Editing a minibinder against a Rhodoferax DUF1653 protein

The target is a DUF1653 domain-containing protein from Rhodoferax.

Target sequence: MPPIPLNPDQCKPGVQLRHYKGGLYTVVGTCLIEATLELGVLYKPLQGDKQDTVWMRPLADMQEMVSTENGTVPRFVVIAEAE

Starting binder sequence: SKREFRKLVKRVASKKSRKKFGKEFEIVAEVVETSSKKERRKLRRELAKLFKKLSLEDQVILIAFLKQLARMLGGGVGNIARIFAELARSLLPH

Predicted starting complex, target first:
Amino acid sequence: MPPIPLNPDQCKPGVQLRHYKGGLYTVVGTCLIEATLELGVLYKPLQGDKQDTVWMRPLADMQEMVSTENGTVPRFVVIAEAE
Amino acid sequence: SKREFRKLVKRVASKKSRKKFGKEFEIVAEVVETSSKKERRKLRRELAKLFKKLSLEDQVILIAFLKQLARMLGGGVGNIARIFAELARSLLPH
Repeated sequence: MPPIPLNPDQCKPGVQLRHYKGGLYTVVGTCLIEATLELGVLYKPLQGDKQDTVWMRPLADMQEMVSTENGTVPRFVVIAEAE
Repeated sequence: SKREFRKLVKRVASKKSRKKFGKEFEIVAEVVETSSKKERRKLRRELAKLFKKLSLEDQVILIAFLKQLARMLGGGVGNIARIFAELARSLLPH
């Protein structure tokens, strides 16, 4: 069963993500992208400093499937839920 | 089928979201099931009325759910794709 990309309910502060290249991140929050009215996901490195850059991607972009040597996988997957 | 759609909703959406968007998800499930173009148009109009009552944030979230569900159900389910495309166009700024 292929892994399912993160869903809109998983876009909450504290949710932990793995990028397909191995990077670990935590969700900081969400936004509405003014130009397209899409949901944007704000995230930063999981183990980084307080001053780490906060990145934003549209949720749809984070849900895209990527071809790798190990098969087709989601760009990001959830590895821990917020509590 | 309607049953398959409902199963995917349970896999993708939390209980809270299923309650919040319950009516909307059921209308989409009916659109997937019906073979009548006339009935699908009626259902889409009903969905549009409910959609307009949602906050902007919830409208965007519902569209995100429908886009994901359409991909999971199969890329060839044009009726769901038509729904979220129509709703998304209604939100786009000029």

Every structure here is computed, and every verdict on binding is a prediction from a modelled interface, not a measurement.

The first mutant has phenylalanine in place of binder Ala64, leucine in place of Phe65 and asparagine in place of Lys67. It ranks worse than the start, which remains the working design. Phe64 fills out against target Pro8, Leu39, Leu59, Ala60 and Gln63, while Leu65 keeps target Pro8 but lets go of Asp9. The binder shifts, forming some new contacts but losing hydrogen bonds from its Val12, Ser14 and Ser17 to target Asn7 and Asp9. The added bulk may displace it.

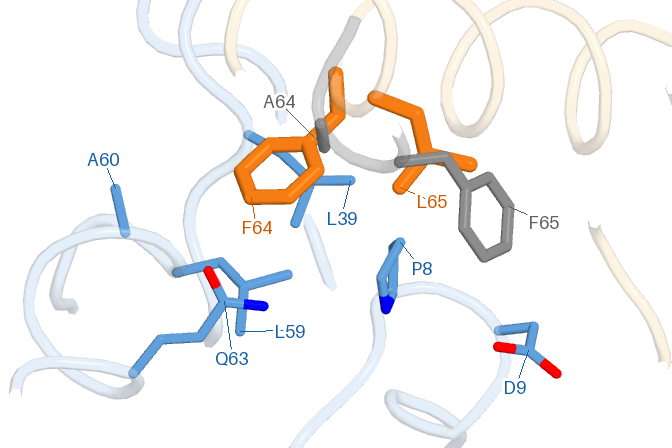
Phe64 and Leu65 near target Pro8, Asp9, Leu39 and Leu59, with old side chains gray, new ones orange and target residues blue. Throughout, dashed lines are the polar contacts of just the one model drawn; the text counts only contacts that most of the models share.

Isoleucine in place of both Phe65 and Leu92 also ranks worse, and the model cannot place this mutant reliably. In the working design, Phe65 rests against target Pro8 and Asp9, whereas Leu92 only grazes target Thr36 and Leu37. Aromatic rings stack well on proline, so losing the ring is a plausible cause, though it is not isolated.

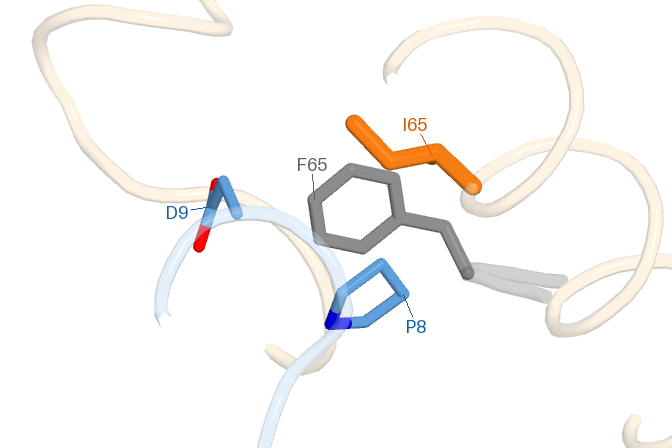
Isoleucine in place of Phe65, beside target Pro8 and Asp9.

With alanine in place of Leu56 and Phe65, and methionine in place of Leu91, predicted binding is much weaker. No dependable pose emerges. The alanines remove most of the side chains that lay against target Leu32 and Pro8, probably stripping nonpolar contact from two places at once. Leu91 had only brushed target Leu37.

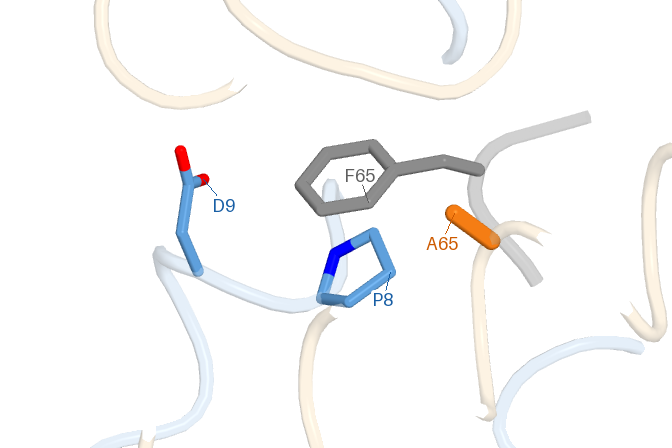
Alanine in place of Phe65, beside target Pro8 and Asp9.

Next come lysine in place of Gln59 and isoleucine in place of Pro93. The predicted effect is positive, and this mutant becomes the working design. Binder position 59 has no lasting target contact before or after, and position 93 gives up a faint touch on target Glu34 and Leu37. The contacts do not explain the gain.

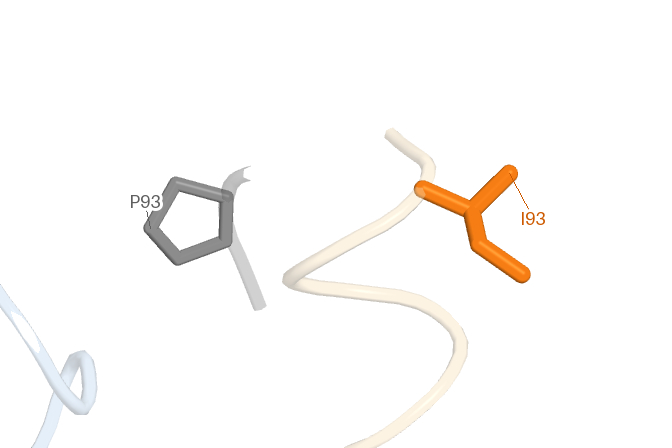
Isoleucine in place of Pro93, with the old binder overlaid on the new pose and no target residue near enough to draw.

Valine in place of Ala64, asparagine in place of Phe65 and tyrosine in place of Lys67 are together predicted to be severely damaging, leaving the pose uncertain. In the working design Lys67 forms a salt bridge with target Glu38, which neutral tyrosine cannot reproduce. The mutant also loses the ring against target Pro8 and adds branching near target Leu59. Any of these could contribute.

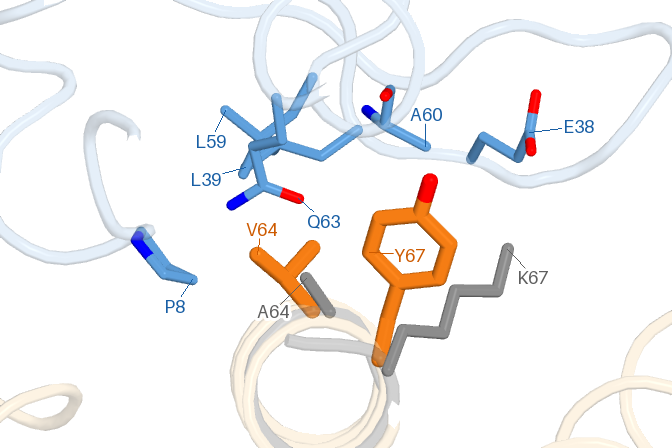
Val64 and Tyr67 near target Pro8, Glu38 and Leu59, with the mutant overlaid on the earlier design's pose.

A mutant with asparagine in place of Gln68 and alanine in place of Arg71 ranks far worse, with no trustworthy pose. Gln68, in the binder's fourth helix, hydrogen-bonds to the backbone of target Pro5 and to Gln63 while lying against Asn7. Asparagine has the same amide but is one carbon shorter, perhaps too short to span these partners. Arg71 had only skimmed target Ala60 and Gln63.

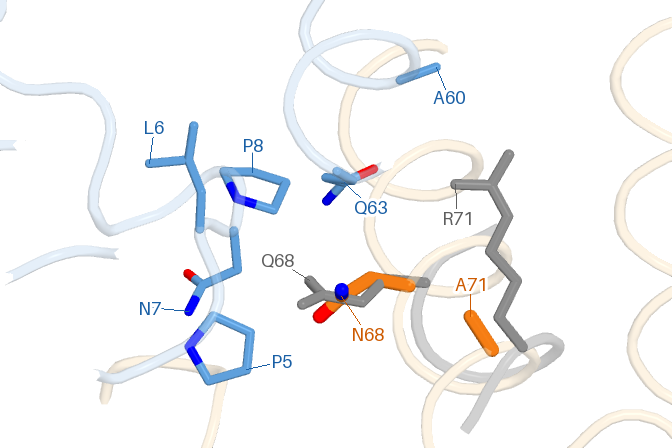
Asn68 and Ala71 near target Pro5, Asn7, Ala60 and Gln63.

When glutamate goes in place of Val12 and phenylalanine in place of Met72, the modelled interface deteriorates sharply and the binder's placement becomes unreliable. Val12, in the first helix, sits against target Asn7 and makes a backbone hydrogen bond to it, while Met72 touches target Ile4. A negative charge near target Asp9, or a rigid ring replacing flexible methionine, might unsettle this region.

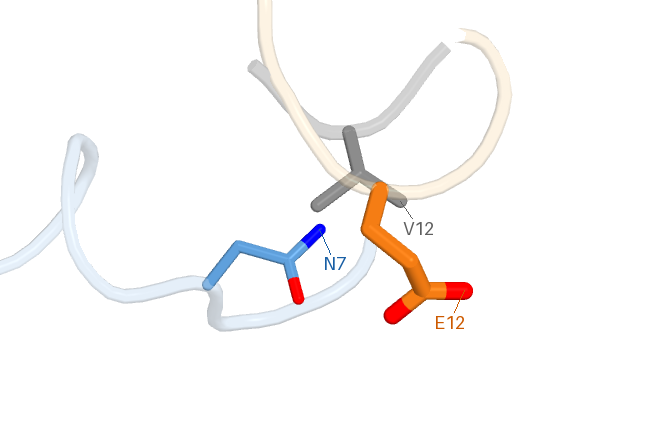
Glutamate in place of Val12, beside target Asn7.

The following mutant has valine in place of Ile63, serine in place of Gly74 and proline in place of Gly76. It ranks better and takes over as the working design. None of these positions holds a steady target contact, yet binder Leu56, Val60 and Arg89 now lean on target Leu37, while Met72 leaves target Ile4. Replacing glycines may stiffen the turn into the fifth helix, but any such benefit is indirect and inferred.

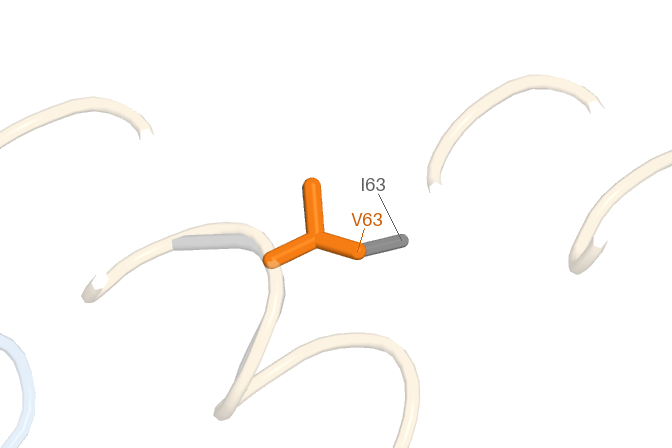
Valine in place of Ile63, with no target residue near enough to draw.

Isoleucine in place of Val9 with leucine in place of Val60 has a strongly negative predicted effect, and no convincing pose is found. Binder Val9 has no regular target partner, but Val60 nestles among target Leu32, Leu37, Glu38 and Leu39. Leucine branches farther from the backbone than valine, and that shape may fit this largely nonpolar patch poorly.

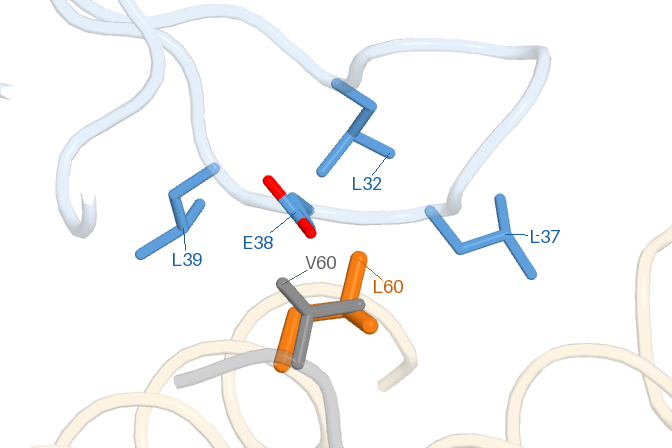
Leucine in place of Val60, among target Leu32, Leu37, Glu38 and Leu39.

For asparagine in place of Ser14 and isoleucine in place of Val60, predicted binding is weaker. Ile60 keeps all of valine's partners. Asn14, in a binder loop, retains the backbone hydrogen bond to target Asp9 but loses the one from serine's hydroxyl. Elsewhere binder Met72 regains target Ile4, but Leu56 leaves target Leu32 and Leu37, and Arg71 loses a hydrogen bond to target Gln63. Either edit could be responsible.

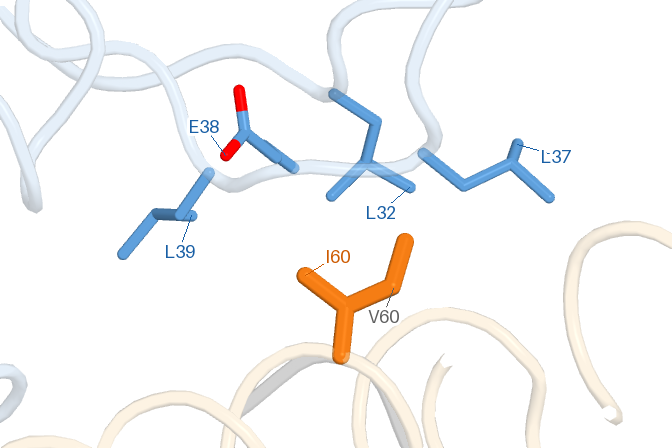
Isoleucine in place of Val60, among target Leu32, Leu37, Glu38 and Leu39.

Tyrosine in place of Ala13 and glutamate in place of Ala64 rank far worse. Both add contacts: Tyr13 meets target Asn7, and Glu64 presses on target Pro8, Leu39 and Leu59, hydrogen-bonding to the Leu39 backbone. However, binder Gln68 loses its bond to target Pro5, and Ser14 and Leu56 lose some packing. Burying a charge among nonpolar residues is costly, and larger side chains may wedge the surfaces apart.

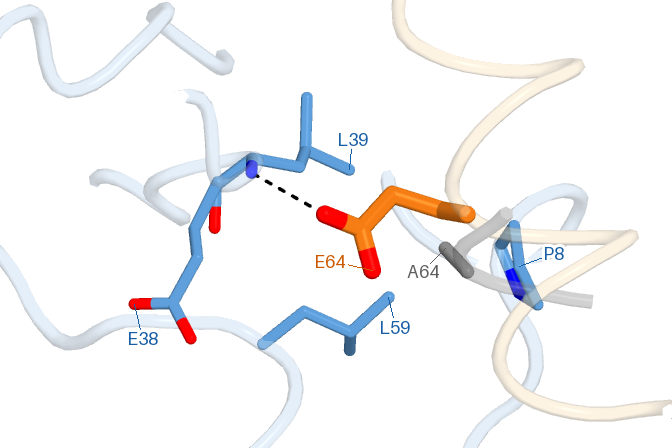
Glutamate in place of Ala64, near target Pro8, Glu38, Leu39 and Leu59.

Alanine in place of Leu8, phenylalanine in place of Leu47 and isoleucine in place of Leu56 are predicted to be advantageous, and all three enter the working design. Binder positions 8 and 47 make no sustained target contact. Ile56 only grazes target Leu32, where leucine had engaged both Leu32 and Leu37. Binder Arg89 trades packing on target Leu37 for a hydrogen bond to its backbone. The helices may settle differently, but the contacts offer no clear explanation.

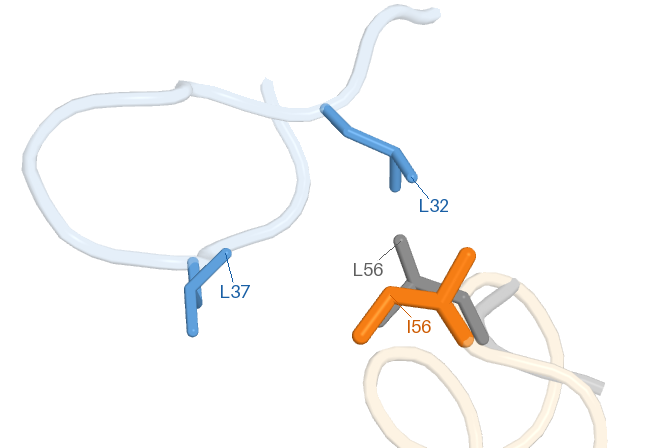
Isoleucine in place of Leu56, near target Leu32 and Leu37.

With glutamate in place of Arg71, tyrosine in place of Arg89 and tryptophan in place of Leu92, the modelled interface deteriorates greatly. Glu71 loses arginine's hydrogen bond to target Gln63 and sits near the like charge of target Glu38. Tyr89 exchanges bonds to the backbone of target Thr36 and Leu37 for one to Glu34, and Trp92 meets target Leu32 instead of Leu37. The pose shifts, breaking binder Val12's bond to target Asn7. Repulsion and bulk may both contribute.

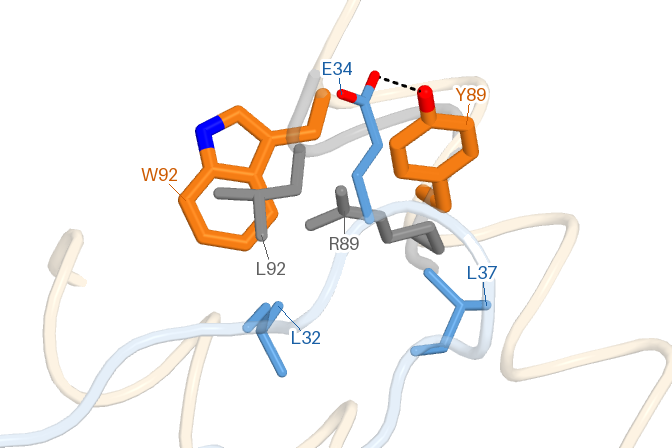
Tyr89 and Trp92 near target Leu32, Glu34 and Leu37, with the old binder overlaid on the new pose.

Another mutant combines isoleucine in place of Val60, glycine in place of Pro76 and valine in place of Ile93. It is predicted to be tolerated, ranking about level, and the working design is unchanged. Ile60 again preserves valine's contacts, and binder Glu57 gains one with target Leu32. Isoleucine shares valine's branching next to the backbone, which may suit this patch. That casts more suspicion on Asn14 in the earlier Ile60 mutant, although the backgrounds differ.

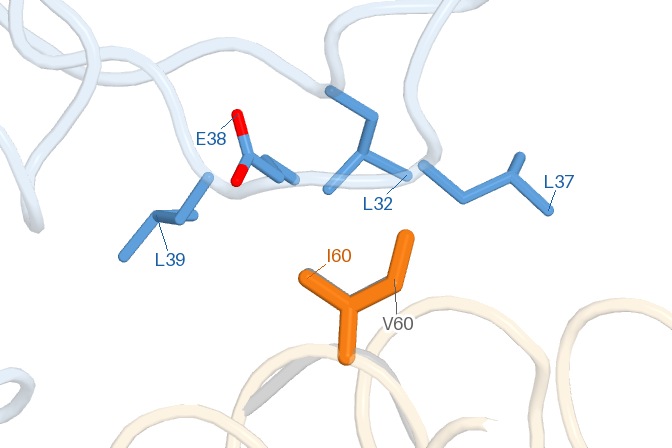
Isoleucine in place of Val60, beside target Leu32, Leu37, Glu38 and Leu39.

Predicted binding is far weaker with valine in place of Glu57, serine in place of Ile61 and arginine in place of Gln68. The model settles on no credible pose. Glu57 and Ile61 had only light contact with target Leu32 and Pro8, respectively, making Gln68 the likelier loss. Arginine is longer and charged, so, like the shorter asparagine, it may fail to bridge target Pro5 and Gln63.

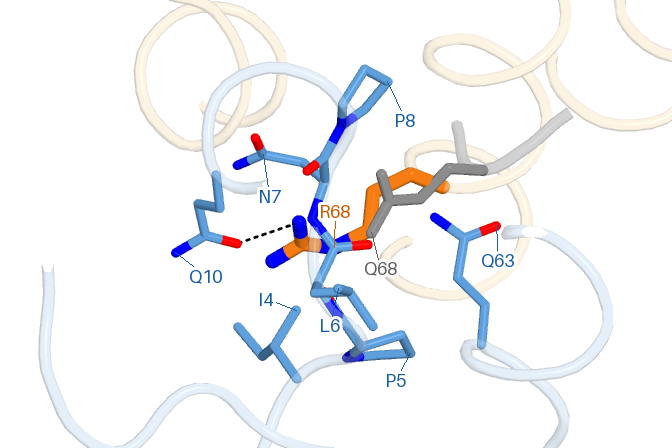
Arginine in place of Gln68, near target Pro5, Asn7 and Gln63.

Leucine in place of Ala13, proline in place of Phe65 and threonine in place of Arg89 rank far worse, without a reliable pose. Proline removes the ring against target Pro8 and probably distorts the fourth helix. Threonine is likely too short to reach the backbone of target Thr36 and Leu37, and Leu13 adds bulk beside target Asp9.

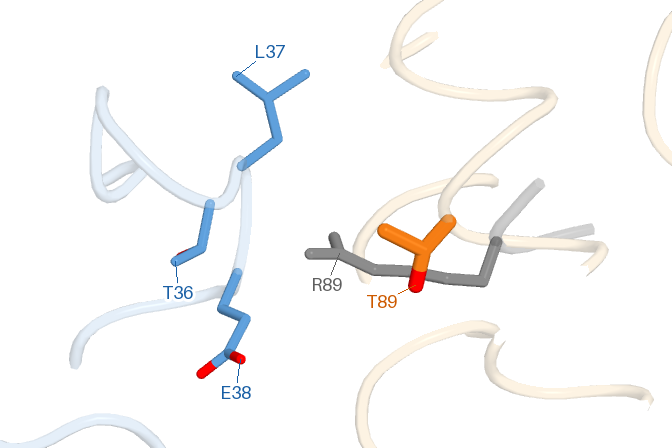
Threonine in place of Arg89, near target Thr36, Leu37 and Glu38.

Alanine in place of both Ser14 and Arg71 is predicted to be highly damaging, and the pose is again uncertain. These edits delete the hydroxyl that bonds to target Asp9 and the guanidinium that bonds to target Gln63. Both losses plausibly matter, though their shares cannot be separated.

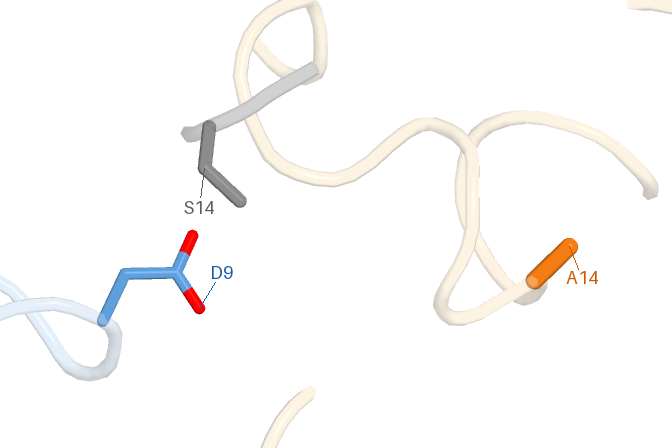
Alanine in place of Ser14 beside target Asp9, with the mutant overlaid on the earlier design's pose.

The best design overall is the working design carrying Ala8, Phe47, Ile56, Lys59, Val63, Ser74, Pro76 and Ile93. It ranks far better than the start, and its predicted interface is confident.

Final binder sequence: SKREFRKAVKRVASKKSRKKFGKEFEIVAEVVETSSKKERRKLRREFAKLFKKLSIEDKVILVAFLKQLARMLSGPVGNIARIFAELARSLLIH

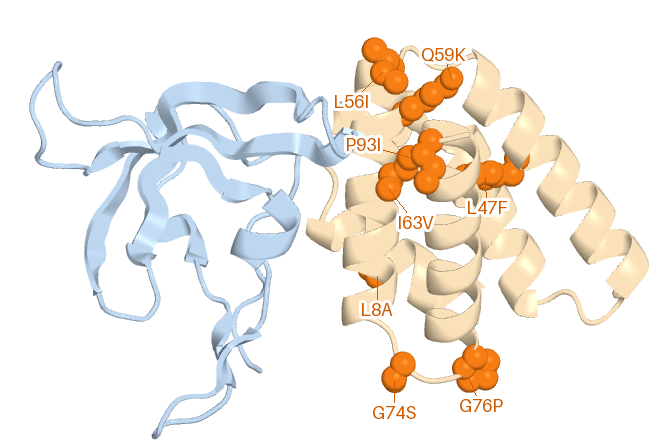
The whole final complex, with the target pale blue, the binder pale orange and side chains that differ from the start as orange spheres.

Against this target, the predictions favor preserving the main contacts, since the gains come from edits at or beyond the interface's edge. Because edits always come in groups, individual preferences remain inferences. Along the target's N-terminal loop, binder Arg11 covers Met1 and Ile4, and the Val12 backbone bonds to Asn7. Small hydroxyl side chains at binder Ser14 and Ser17 suit target Asp9. Binder position 65 appears to need an aromatic ring against target Pro8, and position 68 glutamine's reach between target Pro5 and Gln63.

The patch formed by target Leu32, Leu37 and Leu39 favors valine, or perhaps isoleucine, at binder position 60, with Leu92 alongside. Long hydrogen-bond donors at binder Arg71 and Arg89 serve target Gln63 and the backbone of target Thr36 and Leu37, respectively. The predictions discourage enlarging binder Ala13 or Ala64, placing leucine at 60 or proline at 65, and bringing negative charge near target Glu38. Extra contacts are not favored when they come at the cost of the hydrogen bonds to the target's N-terminal loop.